# Antibody mutations at the interface with an AsnC/Lrp protein

The target was an archaeal transcription regulator, an AsnC/Lrp ligand binding domain-containing protein.

Target sequence: MASLIAFVSIFVESPYMDDVVQALSRLDKVVDLYEVTGEFDIVTVVSASDIEEFRDVLKNKIMKVKGVKSTVSSIVLKTHKGSGSNGDILNPTSAVSASVSHQK

Starting antibody Fv, with heavy (H:) and light (L:) chains each numbered sequentially: VH: EVQLVQSGAEVKKPGASVKVSCKASGYTFTRYVMHWVRQAPGQGLEWIGGIRPGFGTRFYRRKFQGRVTMTADTSTSTVYMELSSLRSEDTAVYYCARDSESGSDAFAYWGQGTLVTVSS VL: DVQVTQSPSSLSASVGDRVTITCRSSQSIDKDDIWNDLSWYLHKPGKAPQLLIYETSKRASGVPDRFSGSGSGTDFTLTISSLQPEDFATYYCQQSDPFSSTFGQGTKVEIK

Predicted structure:
């Protein structure tokens, strides 16, 4: 049961996009994975039990994927409206506010 | 409780294909990669590949690339592994296995195994 | 790609003995530009494998504390501090990275 949801936006070196998508798909804490346009290349939704687990996934898994250049994390404070039909995003009482940028 | 229930034993001739199923229950099916591992008689465990249901992303060991196809049916929470162009060395017990909840690549939950026999 | 070799291939021991199995990988677990993990499994004939140790040294749920894992880099060890009758089985180490997983060839532990 997760108590923390975060959006992790990822900037990827172009030659590594497919490898990065594959590697991130293997992580059970990555519950959604999107290729996007704009400033970032990938947006993930990460579900963790607490901030320590989130930081472990970020530092020791996501950031260790070859081709990941930088990340920006946005931890969900509160969910005002979410997808009720999916069931993958947990209840809105679980939130912590932060934005964090990491460079490799 | 997490349960992985596999389809029954198969006997095939060389050159045929086999499709083994693994029905999952007790957890959110799309959250975890489902892996396939086999053990031939007198041999050790050999990883074949895996699939992330929901995403659809597939992971195949290079040795099996071109012969294996993994699919998932989210409506029945079932993963399938199809192995084509069978040879006698493909005779093995085939297991499905799910990743650990700790976020590691360790396989905490296993199906009961499916014996596939390839003989002429 | 990754080669994983266990030693010994088999051993005989008595109940109460301390048993040590080693695992050597061709690729270091500490490599900065790729994440990977090392795990240990117990496998008995006719049963599914059972996870014992993950992330080098963490015991899986329900695994007795007589099982311990250690190591770093390319060299890893599973230790059974006091062998019990239910512990004779074949043991496997496993190294996984984002793209693949490799099991060692196995170590059969037999009771004398």
């Amino acid at each position: 049961m997760a108590s923390l949801i975060a959006f992790v936006s990822i900037f990827v070196e172009s030659p590594y996009m497919d490898d990065v998508v594959q590697a991130l798909s293997r992580l059970d804490k990555v519950v959604d994975l999107y290729e996007v346009t704009g400033e970032f290349d990938i947006v993930t939704v990460v579900s963790a039990s607490d901030i320590e687990e989130f930081r472990d996934v970020l530092k020791n898994k996501i950031m260790k994927v070859k081709g990941v250049k930088s990340t920006v994390s946005s931890i969900v404070l509160k969910t005002h409206k979410g997808s009720g039909s999916n069931g993958d995003i947990l209840n809105p009482t679980s939130a912590v506010s932060a934005s964090v940028s990491h460079q490799k | 409780e997490v349960q992985l229930v596999q389809s029954g034993a198969e006997v095939k001739k060389p050159g045929a294909s086999v499709k083994v199923s693994c029905k999952a229950s007790g957890y959110t099916f799309t959250r975890y990669v489902m892996h396939w591992v086999r053990q031939a008689p007198g041999q050790g465990l050999e990883w074949i590949g895996g699939i992330r249901p929901g995403f659809g992303t597939r992971f195949y060991r290079r040795k099996f690339q071109g012969r294996v196809t993994m699919t998932a049916d989210t409506s029945t929470s079932t993963v399938y592994m199809e192995l084509s162009s069978l040879r006698s060395e493909d005779t093995a017990v085939y297991y499905c296995a799910r990743d650990s909840e700790s976020g590691s690549d360790a396989f905490a939950y296993w199906g009961q195994g499916t014996l596939v026999t390839v003989s002429s | 790609d990754v080669q994983v070799t266990q030693s010994p291939s088999s051993l005989s021991a008595s109940v109460g003995d301390r048993v040590t199995i080693t695992c050597r990988s061709s690729q270091s677990i500490d490599k900065d530009d790729i994440w990977n993990d090392l795990s240990w499994y117990l496998h008995k004939p006719g049963k599914a494998p059972q996870l014992l140790i993950y992330e080098t040294s963490k015991r899986a749920s329900g695994v007795p504390d007589r099982f311990s894992g250690s190591g770093s880099g390319t060299d890893f060890t599973l230790t059974i501090s006091s062998l019990q009758p239910e512990d004779f089985a074949t043991y496997y180490c496993q190294q996984s990275d984002p793209f693949s997983s490799t099991f060692g060839q196995g170590t059969k532990v037999e009771i004398k």

All structures and binding outcomes described here were computed, not measured.

## CDR-H2 and CDR-L1

The first design carried H:R52Q, replacing an arginine that hydrogen-bonded to the backbone of target S25, L27 and V30. This binder was predicted to fall far short of the starting design. It could not be placed reliably on the target; glutamine probably lacked the reach and hydrogen-bond donors of arginine.

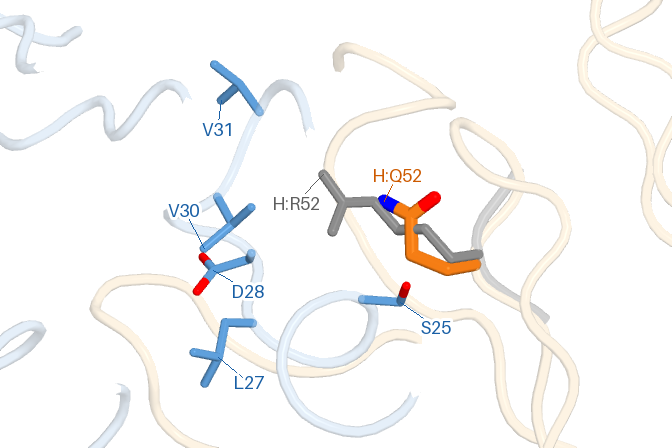
H:R52Q overlaid on the earlier pose, with the old side chain gray, the new one orange, and target residues including S25, L27 and V30 blue. Only one of the repeated predictions is pictured each time, with dashes for its possible hydrogen bonds; the text goes by what most predictions agree on, which may be fewer bonds.

L:W35Y changed a tryptophan that rested against target L27, K61 and K64. In this variant, predicted recognition was far poorer than at the start. The binding geometry was uncertain, but tyrosine's smaller ring may have covered too little of the leucine and the lysines' hydrocarbon stems.

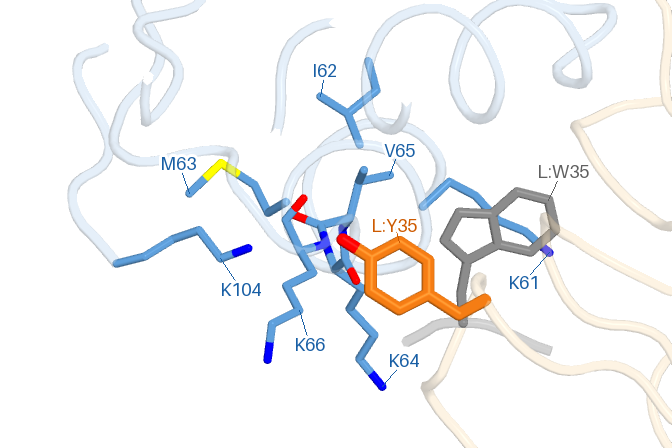
L:W35Y overlaid on the earlier pose, near target K61, K64 and V65.

L:W35V put a small, branched residue against the same patch. The computed verdict was strongly unfavorable, and no dependable complex emerged. Together, the two replacements suggested a need for the broad indole ring.

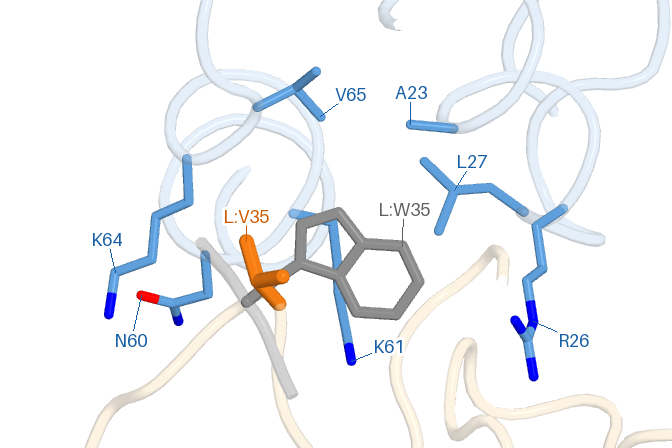
L:W35V overlaid on the earlier pose, near target L27, K61 and K64.

The next design paired H:R31G in CDR-H1 with L:D33S. The arginine had touched target V31 while lying near the similarly charged K29, and the aspartate had grazed target K64. Following these mutations, predicted binding was greatly reduced. Without a trustworthy structure or separate variants, the loss could not be assigned to either.

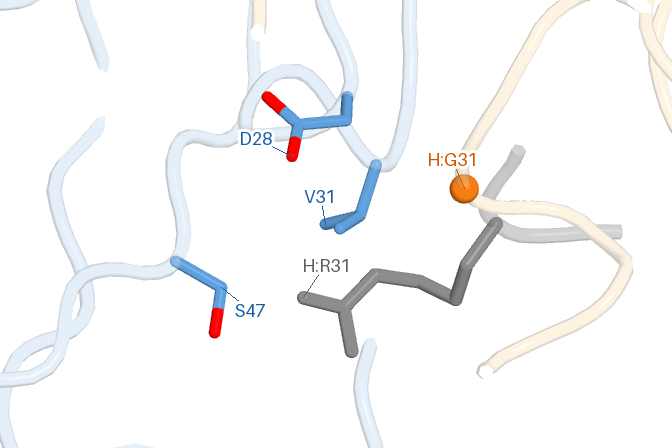
H:R31G with target D28, V31 and S47.

H:R52S again replaced the arginine that bonded to the target backbone at S25, L27 and V30. This binder was predicted to perform far worse than the start, and its placement was unresolved. Like glutamine, serine was polar but presumably unable to span those backbone carbonyls.

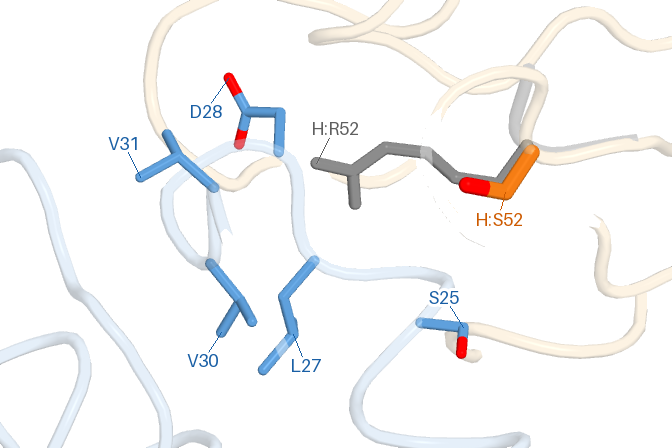
H:R52S overlaid on the earlier pose, near target S25, L27 and V30.

H:F55N altered a ring lying across target S25, V30 and the strand residues V31, D32 and L33. Modelled recognition was much poorer than at the start. No reliable arrangement was found, possibly because a small amide could not replace that wide nonpolar surface.

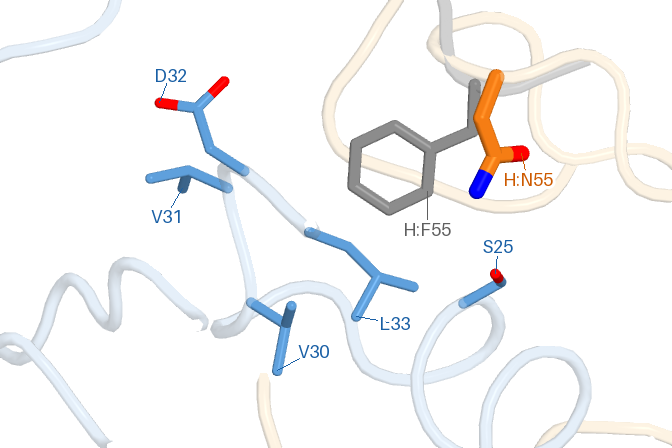
H:F55N overlaid on the earlier pose, near target S25 and V30 through L33.

## CDR-H1 beside target R26 and D28

H:Y32N replaced a tyrosine that leaned on D28 in a target loop. Against the start, the predicted verdict was heavily unfavorable. The new contacts could not be established, though asparagine was probably too short to preserve the packing.

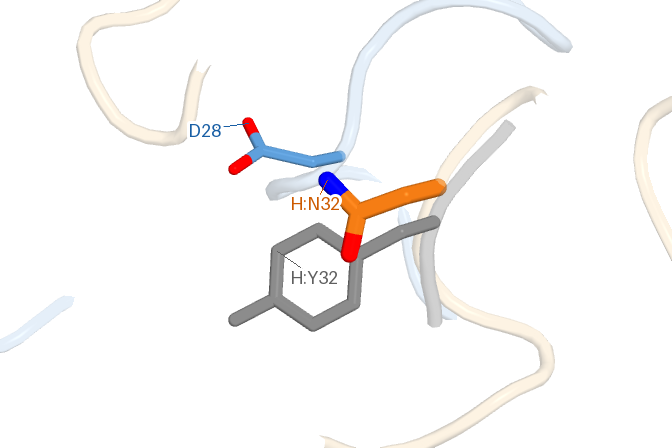
H:Y32N with target D28.

H:V33E introduced an acid where valine had touched target R26. Following this mutation, computed binding dropped sharply, leaving the start as the best design so far. No credible pose resulted. Despite its complementary charge, glutamate may have been too long or too costly to bury here.

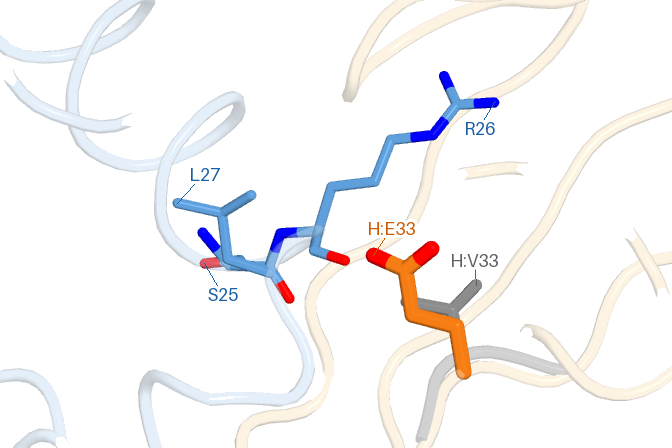
H:V33E overlaid on the earlier pose, near target S25, R26 and L27.

## The light chain and the target helices

L:I34P and L:F99Y came together. The CDR-L1 isoleucine had only brushed target K64, while the CDR-L3 phenylalanine had lain against target D19, Q22 and A23. The binder bearing both was predicted to outperform the start by a wide margin and became the best design so far.

L:P34 nestled against target N60, K61 and K64, and its backbone hydrogen-bonded to K61. L:Y99 kept the ring's contacts and added a hydrogen bond to the backbone of target D19. Elsewhere, the H:R58 backbone gained a bond to target Q22. Proline may have stiffened its loop in a useful shape, but this design did not separate the mutations.

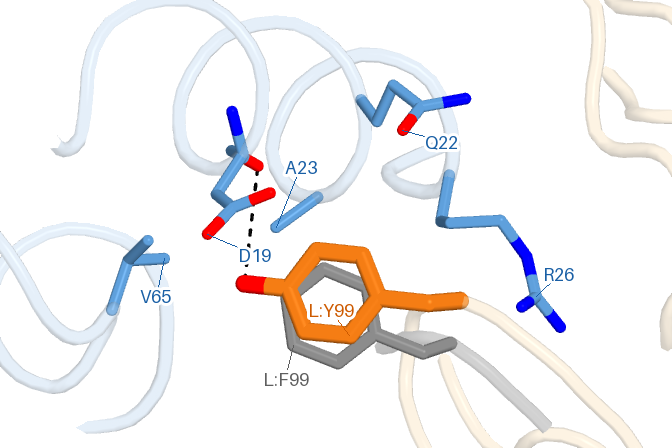
L:F99Y with target residues including D19, Q22 and A23.

## Around target Q22 and R26

On that background, H:R58K changed the CDR-H2 residue whose backbone bonded to target Q22. In this variant, predicted recognition improved over the best design so far, and the lysine was kept. The backbone bond persisted, and H:R52 now also pressed against target S25. The lysine side chain made no evident contact, so the cause of the gain was unclear.

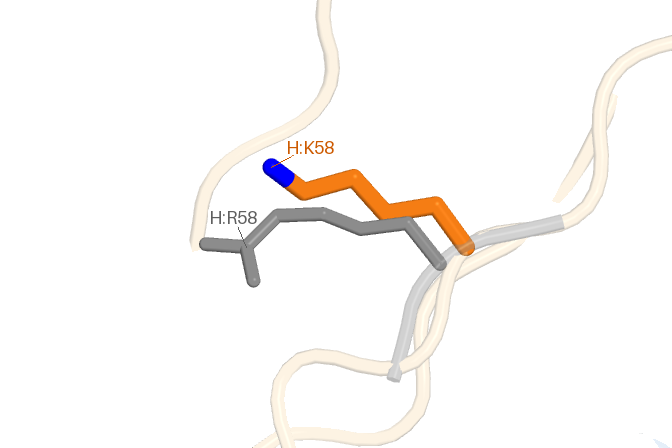
H:R58K, with no target residue near enough to be drawn.

H:D105L replaced a CDR-H3 aspartate that formed a salt bridge with target R26. The computed verdict was favorable, making this the best design so far. Leucine packed against R26, although L:P34 lost its hydrogen bond to target K61 and L:Y99 its contact with target A23. Because H:D99 paired with R26 in this design, nonpolar cover for the arginine may have been worth more than another acid.

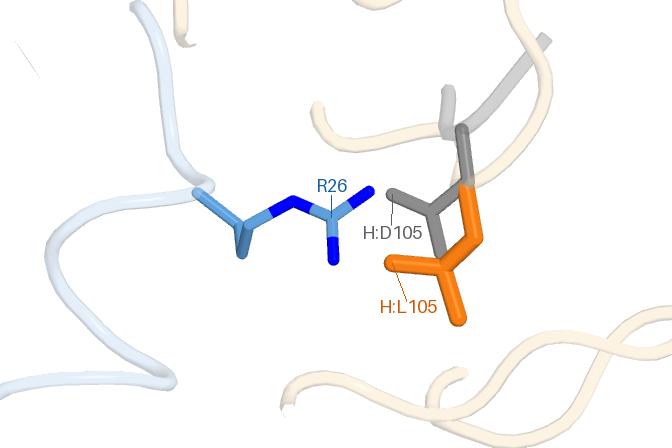
H:D105L with target R26.

L:Y99F then removed the hydroxyl from the ring touching target D19 and Q22. Following this reversal, predicted binding was essentially unaltered, and tyrosine stayed. Phenylalanine touched the same residues, while the L:D32 backbone gained a hydrogen bond to target K64. The hydroxyl thus seemed dispensable here, hinting that L:I34P had mattered more in the earlier pair.

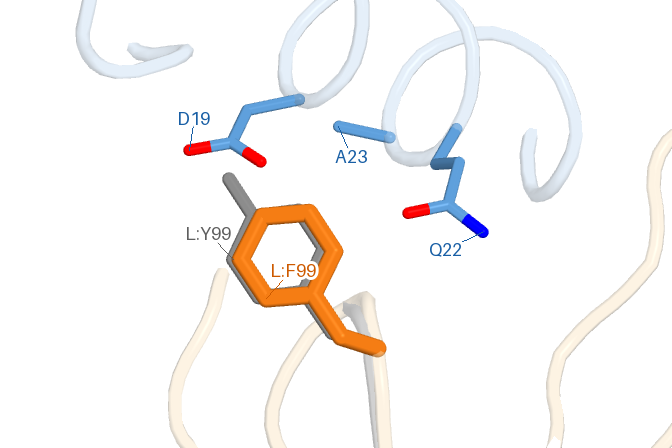
L:Y99F with target D19, Q22 and A23.

Another design combined H:F59E with H:L105D. The CDR-H2 phenylalanine had contacted target Q22 and R26, and the leucine had also flanked R26. This binder was predicted to trail the best design so far badly, and it gave no reliable complex. Stripping nonpolar cover from R26 was a plausible cause. Aspartate had already fared worse at H:105, but the share due to H:F59E was not isolated.

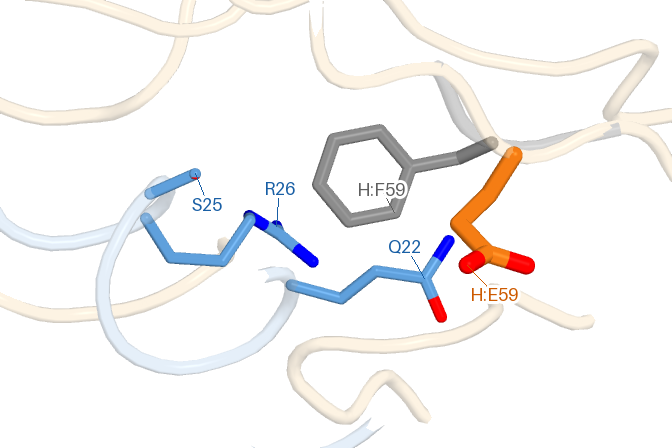
H:F59E overlaid on the earlier pose, near target Q22, S25 and R26.

## The target's D28 loop and neighboring strand

H:D99R reversed the charge of the CDR-H3 residue salt-bridged to target R26. Predicted recognition was far poorer than in the best design so far, so aspartate remained. The arginine instead packed against target D28 and formed a salt bridge with it. Backbone hydrogen bonds disappeared from H:S102 to target D28 and K61, and from H:G103 to D28. The new charge pair apparently could not repay the loss of the old one and the disturbance to the loop.

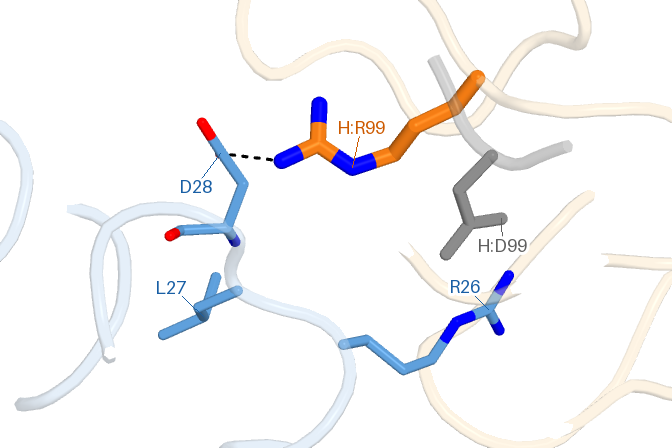
H:D99R with target R26, L27 and D28.

H:F55L and H:L105F together changed the ring covering target S25 and V30 through L33, and the leucine beside target R26. Against the best design so far, the modelled verdict was strongly unfavorable, and neither was kept.

H:F105 still touched R26, but H:L55 reached only target S25 and D32. H:R31 gained a hydrogen bond to target S47, and H:E101 bonded backbone to backbone with target D28, with their negative charges close together. Backbone bonds from H:K58 to target Q22 and from H:S102 to target D28 and K61 were lost. Reduced strand coverage, a CDR-H3 shifted by the bulkier ring, or both could have been responsible.

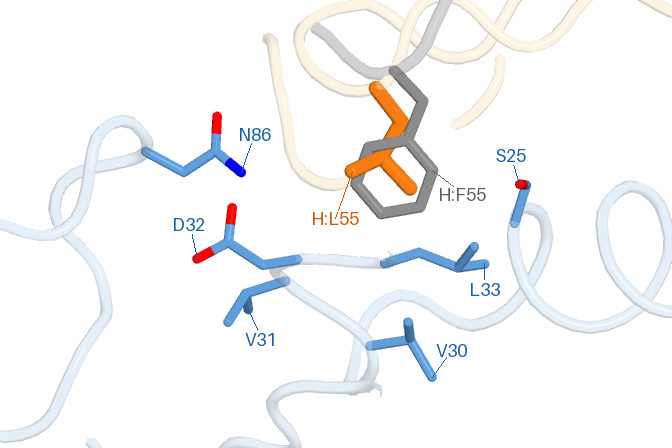
H:F55L with target residues including S25 and V30 through L33.

## What the predictions favored

The best design overall carried L:I34P, L:F99Y, H:R58K and H:D105L. It was predicted to bind far better than the start, with a confidently modelled interface.

Its sequence: VH: EVQLVQSGAEVKKPGASVKVSCKASGYTFTRYVMHWVRQAPGQGLEWIGGIRPGFGTKFYRRKFQGRVTMTADTSTSTVYMELSSLRSEDTAVYYCARDSESGSLAFAYWGQGTLVTVSS VL: DVQVTQSPSSLSASVGDRVTITCRSSQSIDKDDPWNDLSWYLHKPGKAPQLLIYETSKRASGVPDRFSGSGSGTDFTLTISSLQPEDFATYYCQQSDPYSSTFGQGTKVEIK

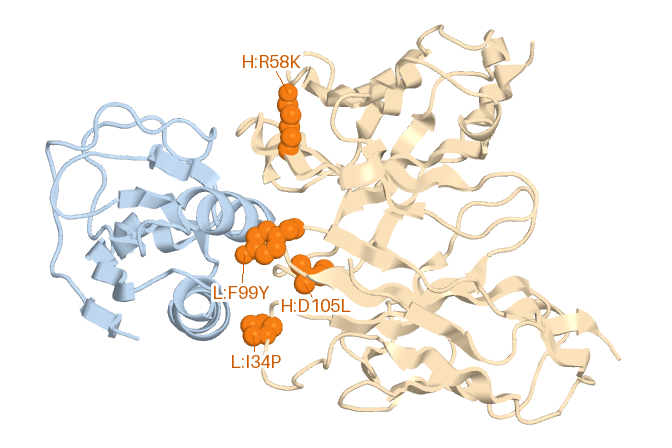
The final complex, with the target pale blue, the binder pale orange and the side chains that differ from the start as orange spheres.

The predictions favored arginine at H:52 to engage the target backbone, and large aromatics for packing: L:W35 against target L27, K61 and K64, H:F55 across the strand, and H:Y32 on target D28. Around target R26, they favored an acid at H:99 with nonpolar neighbors H:V33, H:L105 and probably H:F59. Lysine was preferred at H:58 and proline probably helped at L:34, while either tyrosine or phenylalanine served at L:99.

The changes to avoid, by these predictions, were shrinking H:R52 or the key aromatics, crowding target R26 with extra acids, and reversing the charge at H:99. Designs that lost CDR-H3 backbone bonds to target D28 and K61 were also disfavored, even when they gained contacts elsewhere.